# Design review: an antibody Fv against a KTSC domain-containing protein

The most distinctive feature of this site is a phenylalanine on a target helix, exposed enough for both antibody chains to reach it. Around it lie small helical residues, a tyrosine, and a loop with a lysine. The target is a KTSC domain-containing protein, and the binder is an antibody Fv. Nothing here was measured: every structure and every binding outcome is a computed prediction.

Target sequence: MRRISVVSSNLASVGYESGSGTLEVQFHSGAIYQYTGVPESVYSGLMGAASKGGYLDAFVKKAGYPAVRVS

Starting binder, heavy then light variable domain: VH: QVQLQESGPGLVKPSETLSLTCAVSGYSISPGNLLGWIRQPPGKGLEWIGSIFYSGSTSYNPSLKSRVTISVDTSKNQFSLKLSSVTAADTAVYYCAGLDPTIAGFNNWGQGTLVTVSS VL: QSVLTQPPSVSAAPGQKVTISCSGSSSDLGVFGFSWYQQLPGTAPKLLIYDNSKRPSGIPDRFSGSKSGTSATLGITGLQTGDEADYYCGTIDSSASAVFGGGTKLEIK

Here is the predicted structure of the unmutated complex.
């Protein structure tokens, strides 16, 4: 999936596919995770957040979207 | 357009369970939506009770957590609050409010419903 | 426990300017910015400011917000009698939990 580099202490890049609602996140550790069923509004919120790591925790991880490590 | 409406008994006896429903109209509840319950004792400030994602994942105010259950019924487009073992200190106006994840703020509020705890 | 502290009341004359402070008890408050809510007498709160300084559609620009460290400030210029209300600051943490300030009563004299 194509990802956009972001400024974050935890996240290196973020990608989103609207057809499947798949949010893909690359961490600075090198780990890559995919979250499925994520609404585009949540992706927009993540990309607009001052703390992207905090947003991911509060509105993606806490919300309980299915997650898979892909790398 | 999007409207929230609280409903439930206005009078609850001490030691019983306070039970409220928030009906959402104007669109179906979708993934990513978050609903909060907030209360306000007469003449006092706002107190967050807890919040629920459409998925059913919850967060609760630690001071109330042992007595609070929040749930969602997606088939009815409704959220509920149960607060057990109530006392007079639980007398308040109870609000449900929608939290927009793009702004991280409560941007839609119900009108509120007064619940009095009295014998 | 995380706390947002506001003065209990402020007052000013019509046409004047007022600021309302909101002080956070810890550095993890305001991670997603601070929000401000207006509560007119007998009504539900209404979102006035989000992300420290942004206004929802329909909120006039005489309402402003700012952040410094763990503190937030609401500014209101050109005060009108209809601005007499309670004002709450609030924030959301990384656990999707909310915190509200104690509220500030604005009196127009």
């Amino acid at each position: 999936m194509r990802r956009i580099s972001v400024v974050s202490s935890n996240l290196a890049s973020v990608g989103y596919e609207s057809g499947s609602g798949t949010l893909e996140v690359q961490f600075h550790s090198g780990a890559i995770y995919q979250y499925t069923g994520v609404p585009e509004s949540v992706y927009s919120g993540l990309m607009g957040a001052a703390s992207k790591g905090g947003y991911l925790d509060a509105f993606v991880k806490k919300a309980g979207y299915p997650a898979v490590r892909v790398s | 357009q999007v409207q929230l409406q609280e409903s439930g008994p206005g009078l609850v006896k001490p030691s019983e369970t306070l039970s409220l429903t928030c009906a959402v109209s104007g669109y179906s509840i979708s993934p990513g939506n978050l609903l909060g319950w907030i209360r306000q004792p007469p003449g006092k400030g706002l107190e967050w009770i807890g919040s629920i994602f459409y998925s059913g994942s919850t967060s609760y105010n630690p001071s109330l957590k042992s007595r609070v259950t929040i749930s969602v019924d997606t088939s009815k487009n409704q959220f509920s609050l149960k607060l057990s073992s109530v006392t007079a200190a639980d007398t308040a106006v109870y609000y449900c409010a929608g939290l927009d994840p793009t702004i991280a703020g409560f941007n839609n509020w119900g009108q509120g419903t007064l619940v009095t705890v009295s014998s | 426990q995380s706390v947002l502290t506001q003065p209990p009341s402020v007052s000013a004359a019509p046409g004047q300017k007022v600021t309302i402070s909101c002080s956070g008890s810890s550095s993890d408050l305001g991670v997603f910015g601070f929000s401000w809510y207006q509560q007119l007498p007998g009504t539900a709160p209404k979102l006035l400011i989000y992300d420290n300084s942004k206004r929802p559609s329909g909120i006039p620009d005489r309402f402003s917000g700012s952040k410094s460290g763990t503190s937030a400030t609401l500014g209101i210029t050109g005060l009108q009698t209809g601005d007499e209300a309670d004002y709450y600051c609030g924030t959301i943490d990384s656990s999707a939990s909310a915190v509200f300030g104690g509220g500030t009563k604005l009196e127009i004299k």

Binder residues carry the prefix H: or L: and are numbered sequentially along each chain, not by an antibody scheme. Residues without a prefix belong to the target.

The phenylalanine is Phe59. In the starting model, H:Phe53, H:Leu99, H:Pro101, H:Ala104 and L:Phe32 all packed against it. H:Phe53 also covered Lys62 and Ala63, while H:Ser55, H:Ser57 and H:Thr58 hydrogen-bonded along that loop. L:Phe32 reached Gly54, Tyr55 and Ala58 as well. This design was the first running best.

## Trial 1: H:Thr58 to Tyr, L:Ser94 to Met, L:Ala96 to Gly

Judged against the running best, this trio of mutations was predicted to confer greatly diminished binding to the target, so it was dropped. In the running best, the backbone of H:Thr58 (CDR-H2) hydrogen-bonded to Lys62, L:Ser94 (CDR-L3) paired backbone to backbone with Ala58, and L:Ala96 packed on Ala58. The model could not settle on a placement for the variant, so no new contacts can be read and no single mutation can be blamed.

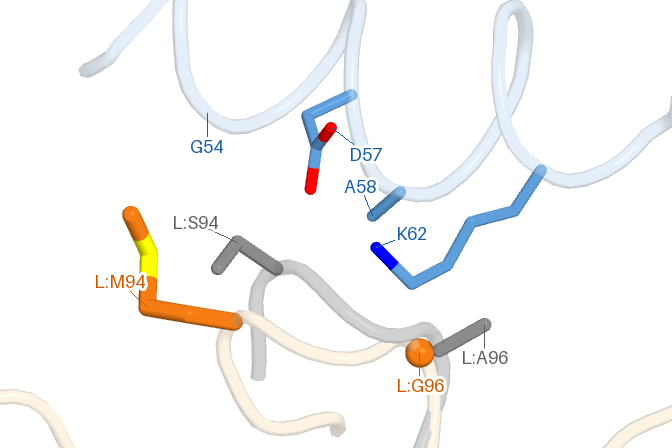
L:Ser94 to Met and L:Ala96 to Gly near target Gly54, Asp57, Ala58 and Lys62, with old side chains in gray, new ones in orange and target residues in blue. In every panel, a dashed line is a polar contact in that particular model; the discussion ignores those that don't recur across predictions.

## Trial 2: H:Ser59 to Leu, L:Ile92 to Gly, L:Ser94 to Leu

Under these three mutations, predicted affinity for the target went down by a wide margin, and the running best stayed. H:Ser59 (CDR-H2) had only grazed Lys62, and L:Ile92 (CDR-L3) had only grazed Phe59; L:Ser94 held its backbone pairing with Ala58. Again the model gave no dependable placement, which leaves the cause open among the three.

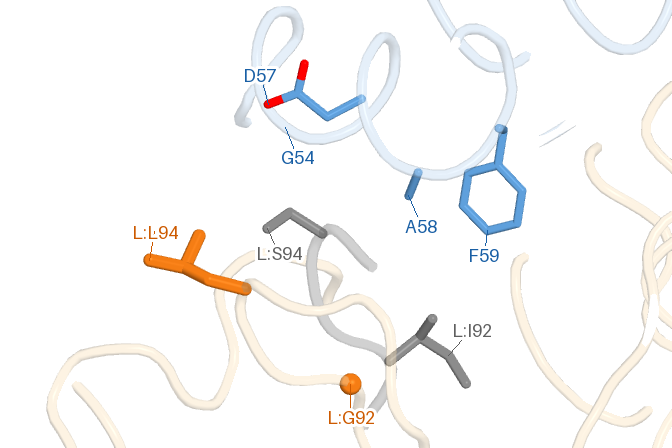
L:Ser94 to Leu and L:Ile92 to Gly, laid onto the earlier design's pose, near target Gly54, Asp57, Ala58 and Phe59.

## Trial 3: H:Asp100 to Asn

Per the model, binding after this mutation, relative to the running best, moved neither up nor down, and it was not carried forward. H:Asp100 sits in CDR-H3 but had no steady contact with the target, and neither did the asparagine. Removing a negative charge there probably mattered little because nothing on the target was close enough to feel it strongly.

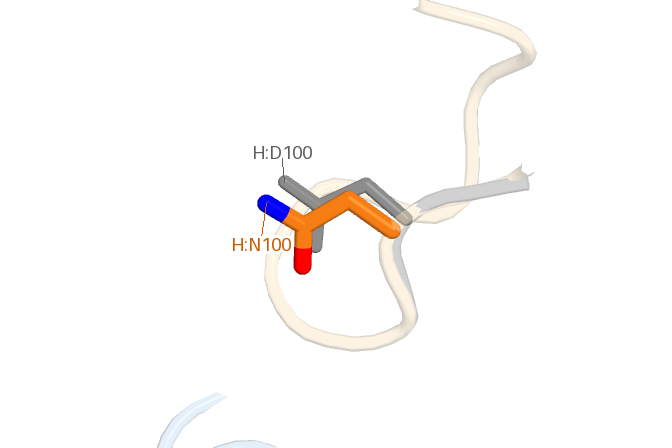
H:Asp100 to Asn, with no target residue close enough to be drawn.

## Trial 4: L:Phe32 to Leu

Judged against the running best, this mutation was predicted to confer improved binding to the target, and it became the new running best. L:Phe32, in CDR-L1, had packed on Gly54, Tyr55, Ala58 and Phe59. The smaller leucine kept only Gly54 and Tyr55. Fewer contacts with a better prediction is a result the contact list does not explain; perhaps the large ring was a strained fit.

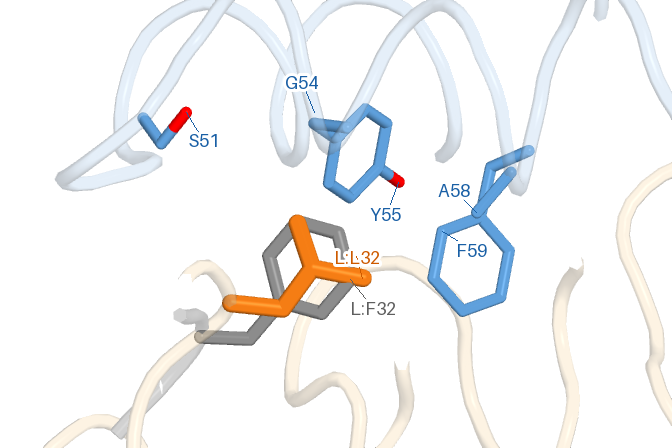
L:Phe32 to Leu near target Ser51, Gly54, Tyr55, Ala58 and Phe59.

## Trial 5: H:Phe53 to Leu, H:Ser59 to Phe

Under this CDR-H2 pair, predicted affinity for the target went down sharply, and the running best stayed. H:Phe53 had packed on Phe59, Lys62 and Ala63; leucine kept only Ala63. The new H:Phe59 did pack on Lys62, but the neighboring hydrogen bonds from H:Ser55, H:Ser57 and H:Thr58 were lost, with only a new one from H:Ser57 to the backbone of Ala63. Leucine's smaller, non-aromatic side chain may have covered the site less well, though the two mutations were not separated.

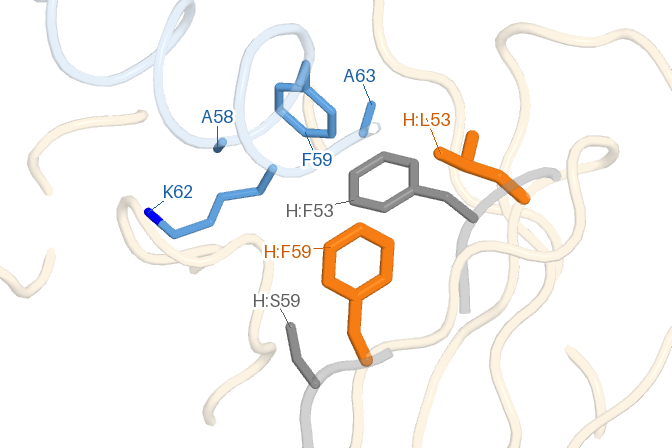
H:Phe53 to Leu and H:Ser59 to Phe near target Ala58, Phe59, Lys62 and Ala63.

## Trial 6: H:Ser59 to Leu, H:Thr102 to Ser, L:Leu32 to Phe

Per the model, binding after these mutations, relative to the running best, moved downward, and they were dropped. L:Phe32 regained Ala58 and Phe59, H:Ser102 (CDR-H3) still packed on Ser41 as threonine had, and H:Leu59 still only grazed Lys62. Elsewhere, H:Phe53 and H:Leu99 came away from Phe59, and the H:Thr58 backbone bond to Lys62 disappeared. The light-chain gain may have cost heavy-chain contact, but the trio does not isolate that.

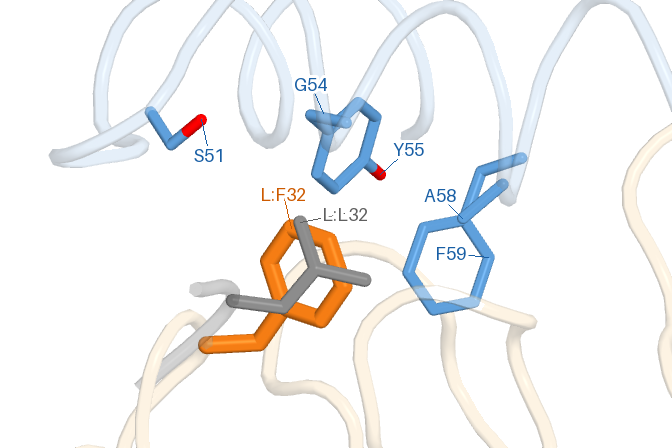
L:Leu32 to Phe near target Ser51, Gly54, Tyr55, Ala58 and Phe59.

## Trial 7: H:Pro101 to Phe

Judged against the running best, this mutation was predicted to confer greatly diminished binding to the target, and it was not kept. H:Pro101, in CDR-H3, had packed on Ser41, Val42 and Phe59, with a backbone hydrogen bond to Tyr55. Phenylalanine held Phe59 and picked up Ala63 but lost the rest. H:Pro31, H:Phe53 and H:Ser55 each lost a contact too. The bulkier ring probably could not share proline's space.

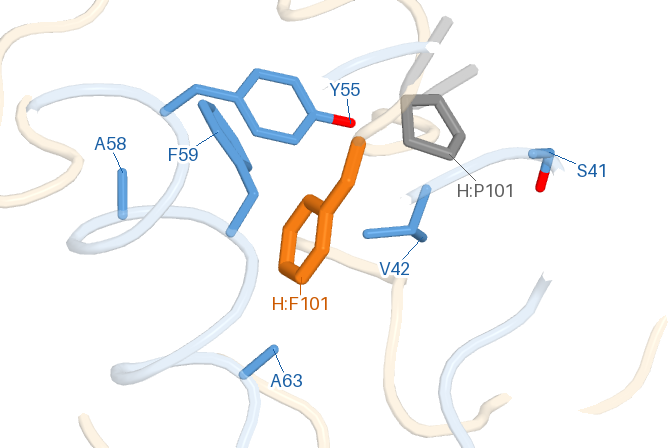
H:Pro101 to Phe near target Ser41, Val42, Tyr55, Ala58, Phe59 and Ala63.

## Trial 8: H:Pro31 to Ile, L:Asp28 to Asn

Under these two mutations, predicted affinity for the target went up, and both were carried into the new running best. H:Pro31, in CDR-H1, had packed on Pro39 and made a backbone hydrogen bond to Tyr65. Isoleucine gave up that bond but packed on both residues. L:Asp28, in CDR-L1, touched nothing steadily before or after mutation. The added greasy contact with Tyr65 is the likelier source of the gain, though neither mutation was tried alone.

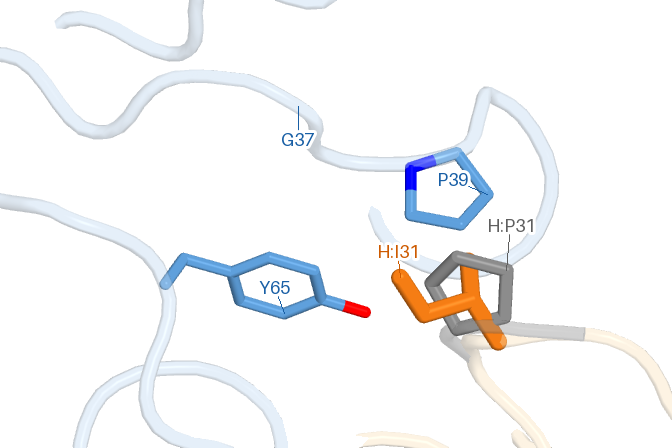
H:Pro31 to Ile near target Gly37, Pro39 and Tyr65.

## Trial 9: L:Asp51 to Gly, L:Ser94 to Tyr

Per the model, binding after this pair, relative to the running best, moved neither up nor down, and the pair was not carried forward. L:Asp51, in CDR-L2, had only brushed Gly48 and Ala50, and glycine lost even that. L:Tyr94 kept the backbone pairing with Ala58 and added packing on Gly54, while H:Ile31 lost Tyr65. These small gains and losses may have offset one another.

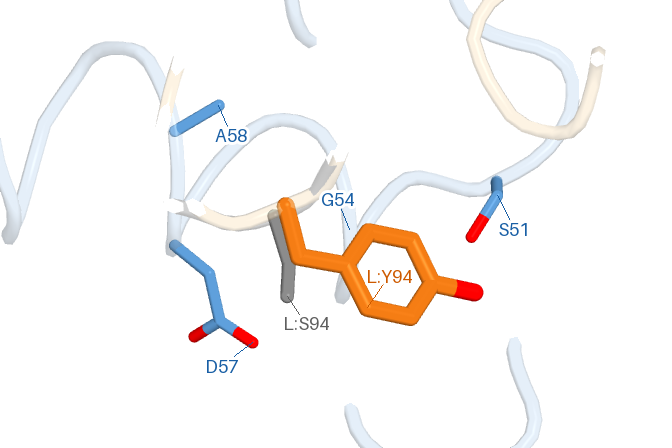
L:Ser94 to Tyr near target Ser51, Gly54, Asp57 and Ala58.

## Trial 10: H:Pro101 to Leu

Judged against the running best, this mutation was predicted to confer diminished binding to the target, and proline stayed. Leucine kept Val42, Phe59 and the backbone hydrogen bond to Tyr55, losing only Ser41. L:Leu32 and L:Ile92 even gained packing on Phe59. The contacts do not account for the drop.

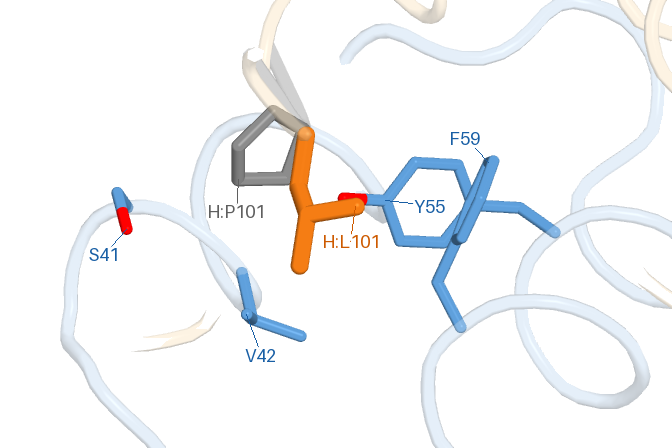
H:Pro101 to Leu near target Ser41, Val42, Tyr55 and Phe59.

## Trial 11: H:Phe53 to Leu, H:Thr102 to Asp

Under these mutations, predicted affinity for the target went down by a large step, and the running best was unchanged. H:Leu53 kept Lys62 and Ala63 but lost Phe59. H:Thr102 had packed on Ser41; aspartate only skimmed Ser41, Ser44, Gly45 and Tyr55. H:Ala104 also came off Phe59. Lost cover on Phe59 and a charge placed where no partner answered it are both plausible causes, and the pair cannot tell them apart.

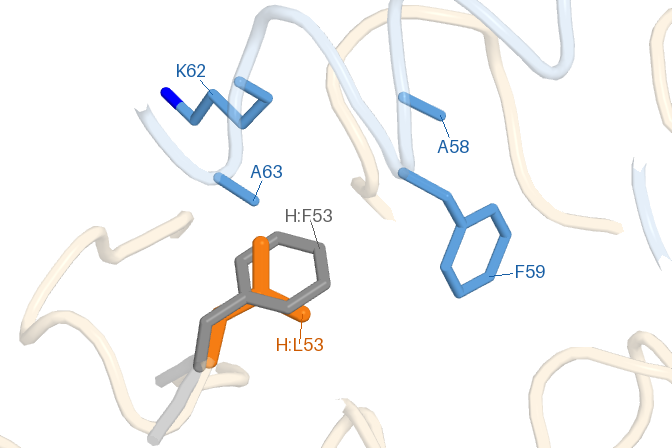
H:Phe53 to Leu near target Ala58, Phe59, Lys62 and Ala63.

## Trial 12: H:Ala104 to Leu

Per the model, binding after this mutation, relative to the running best, moved upward, and leucine was carried forward. H:Ala104, in CDR-H3, had packed on Phe59 alone; leucine packed on both Tyr55 and Phe59. A larger hydrophobic side chain between two aromatic residues is a sensible reason for the gain, and here the mutation stood alone.

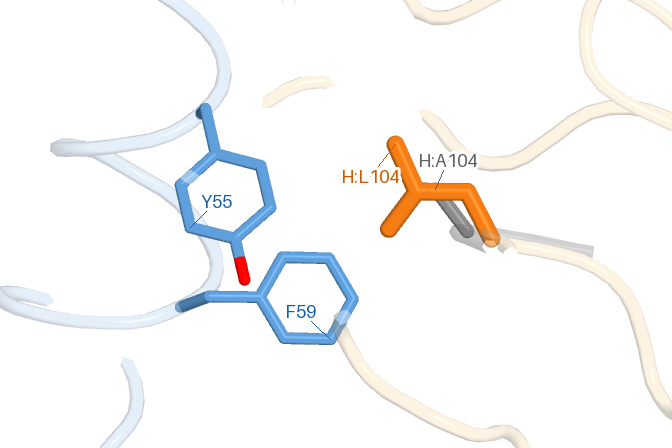
H:Ala104 to Leu near target Tyr55 and Phe59.

## Trial 13: H:Ser28 to Thr, H:Pro101 to Leu, L:Leu32 to Asn

Judged against the running best, this trio was predicted to confer improved binding to the target, and all three were carried forward. The whole pose shifted. H:Leu101 packed on Val42, Phe59 and Tyr65, and its backbone bonded to Ser41 instead of Tyr55. L:Asn32 lost Gly54 but added a hydrogen bond to Tyr55, as a polar side chain can. H:Ser55 now bonded to the backbone of Lys62, and H:Phe53 left Phe59. H:Thr28 touched nothing steadily. H:Leu101 had looked unfavorable alone in trial 10, before H:Leu104 was present, so its value seems to depend on its surroundings.

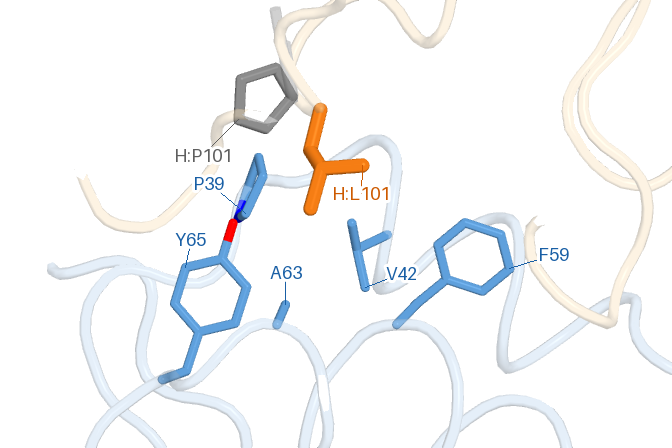
H:Pro101 to Leu, with the old binder laid onto the new pose, near target Pro39, Val42, Phe59, Ala63 and Tyr65.

## Trial 14: H:Leu101 to Arg, L:Asp93 to Pro, L:Ser95 to Met

Under these mutations, predicted affinity for the target went down heavily, and the running best stayed. H:Leu101 had its hydrophobic contacts and backbone bond, whereas L:Asp93 and L:Ser95 had only light touches near Phe59. The variant had no reliable placement. A charged arginine suits a greasy pocket poorly, but the light-chain mutations may share the blame.

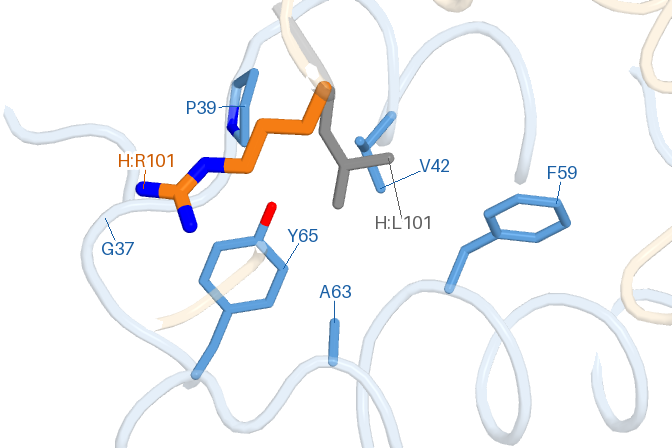
H:Leu101 to Arg near target Gly37, Pro39, Val42, Phe59, Ala63 and Tyr65.

## Trial 15: H:Thr102 to Gly, L:Asn32 to Phe

Per the model, binding after this pair, relative to the running best, moved far downward, and it was dropped. H:Thr102 had packed on Pro39 with a backbone bond to Ser41; glycine, lacking a side chain, merely grazed Ser41 and Val42. L:Phe32 packed on Ala49, Gly54, Tyr55 and Phe59 but lost asparagine's hydrogen bond to Tyr55. H:Ser57 let go of Lys62, and H:Leu101 lost its bond to Ser41. More light-chain packing evidently did not compensate.

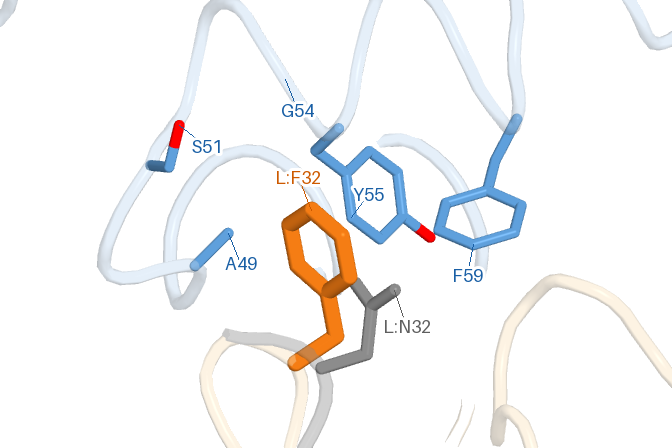
L:Asn32 to Phe, with the old binder laid onto the new pose, near target Ala49, Ser51, Gly54, Tyr55 and Phe59.

## Trial 16: H:Phe53 to Tyr, L:Val31 to Tyr

Judged against the running best, this pair was predicted to confer greatly diminished binding to the target, and it was not kept. H:Tyr53 held Lys62 and Ala63, and added packing on Ala58 and a hydrogen bond to its backbone. L:Val31, in CDR-L1, had packed on Gly45, Gly48, Ala49 and Tyr55; tyrosine kept only the last two. Tyrosine may be too large to sit close to those glycines, but the pair leaves this unproven.

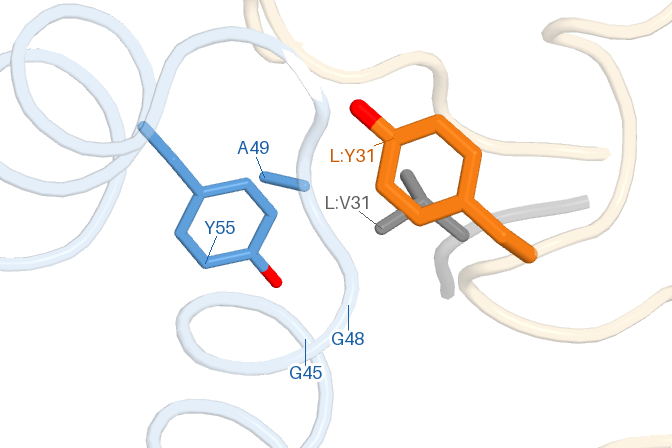
L:Val31 to Tyr near target Gly45, Gly48, Ala49 and Tyr55.

## The final design

The overall best was the design from trial 13, predicted to bind far better than the start. It carries H:Ser28 to Thr, H:Pro31 to Ile, H:Pro101 to Leu, H:Ala104 to Leu, L:Asp28 to Asn and L:Phe32 to Asn.

Final binder, heavy then light variable domain: VH: QVQLQESGPGLVKPSETLSLTCAVSGYTISIGNLLGWIRQPPGKGLEWIGSIFYSGSTSYNPSLKSRVTISVDTSKNQFSLKLSSVTAADTAVYYCAGLDLTILGFNNWGQGTLVTVSS VL: QSVLTQPPSVSAAPGQKVTISCSGSSSNLGVNGFSWYQQLPGTAPKLLIYDNSKRPSGIPDRFSGSKSGTSATLGITGLQTGDEADYYCGTIDSSASAVFGGGTKLEIK

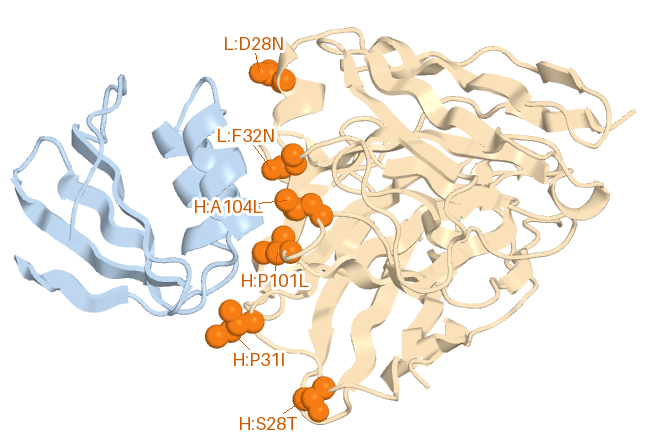
The whole final complex, with the target in pale blue, the binder in pale orange and the side chains that differ from the start as orange spheres.

## What this target wants from a binder

The predictions favor a hydrophobic CDR-H3 against Phe59. Leucine at H:104 is the clearest case, since it was tested alone. Leucine at H:101 was favored only alongside other changes; phenylalanine there was strongly disfavored, and arginine fared badly in company. At H:102, threonine's contacts with Pro39 and Ser41 seem worth keeping: serine, aspartate and glycine all came in losing combinations.

In CDR-H1, isoleucine at H:31 suits Pro39 and Tyr65. In CDR-H2, the predictions favor keeping phenylalanine at H:53 over Lys62 and Ala63, as leucine and tyrosine both appeared in heavy losses, though never alone. The serines at H:55 and H:57 supply hydrogen bonds to the Lys62 backbone.

On the light chain, position 32 favors something smaller than phenylalanine: leucine helped alone, and asparagine, which can bond to Tyr55, came with a further gain. A small valine at L:31 fits beside Gly45 and Gly48. The predictions advise against bulk near those glycines, against charge in the greasy center around Phe59, and against judging a side chain by its number of contacts alone.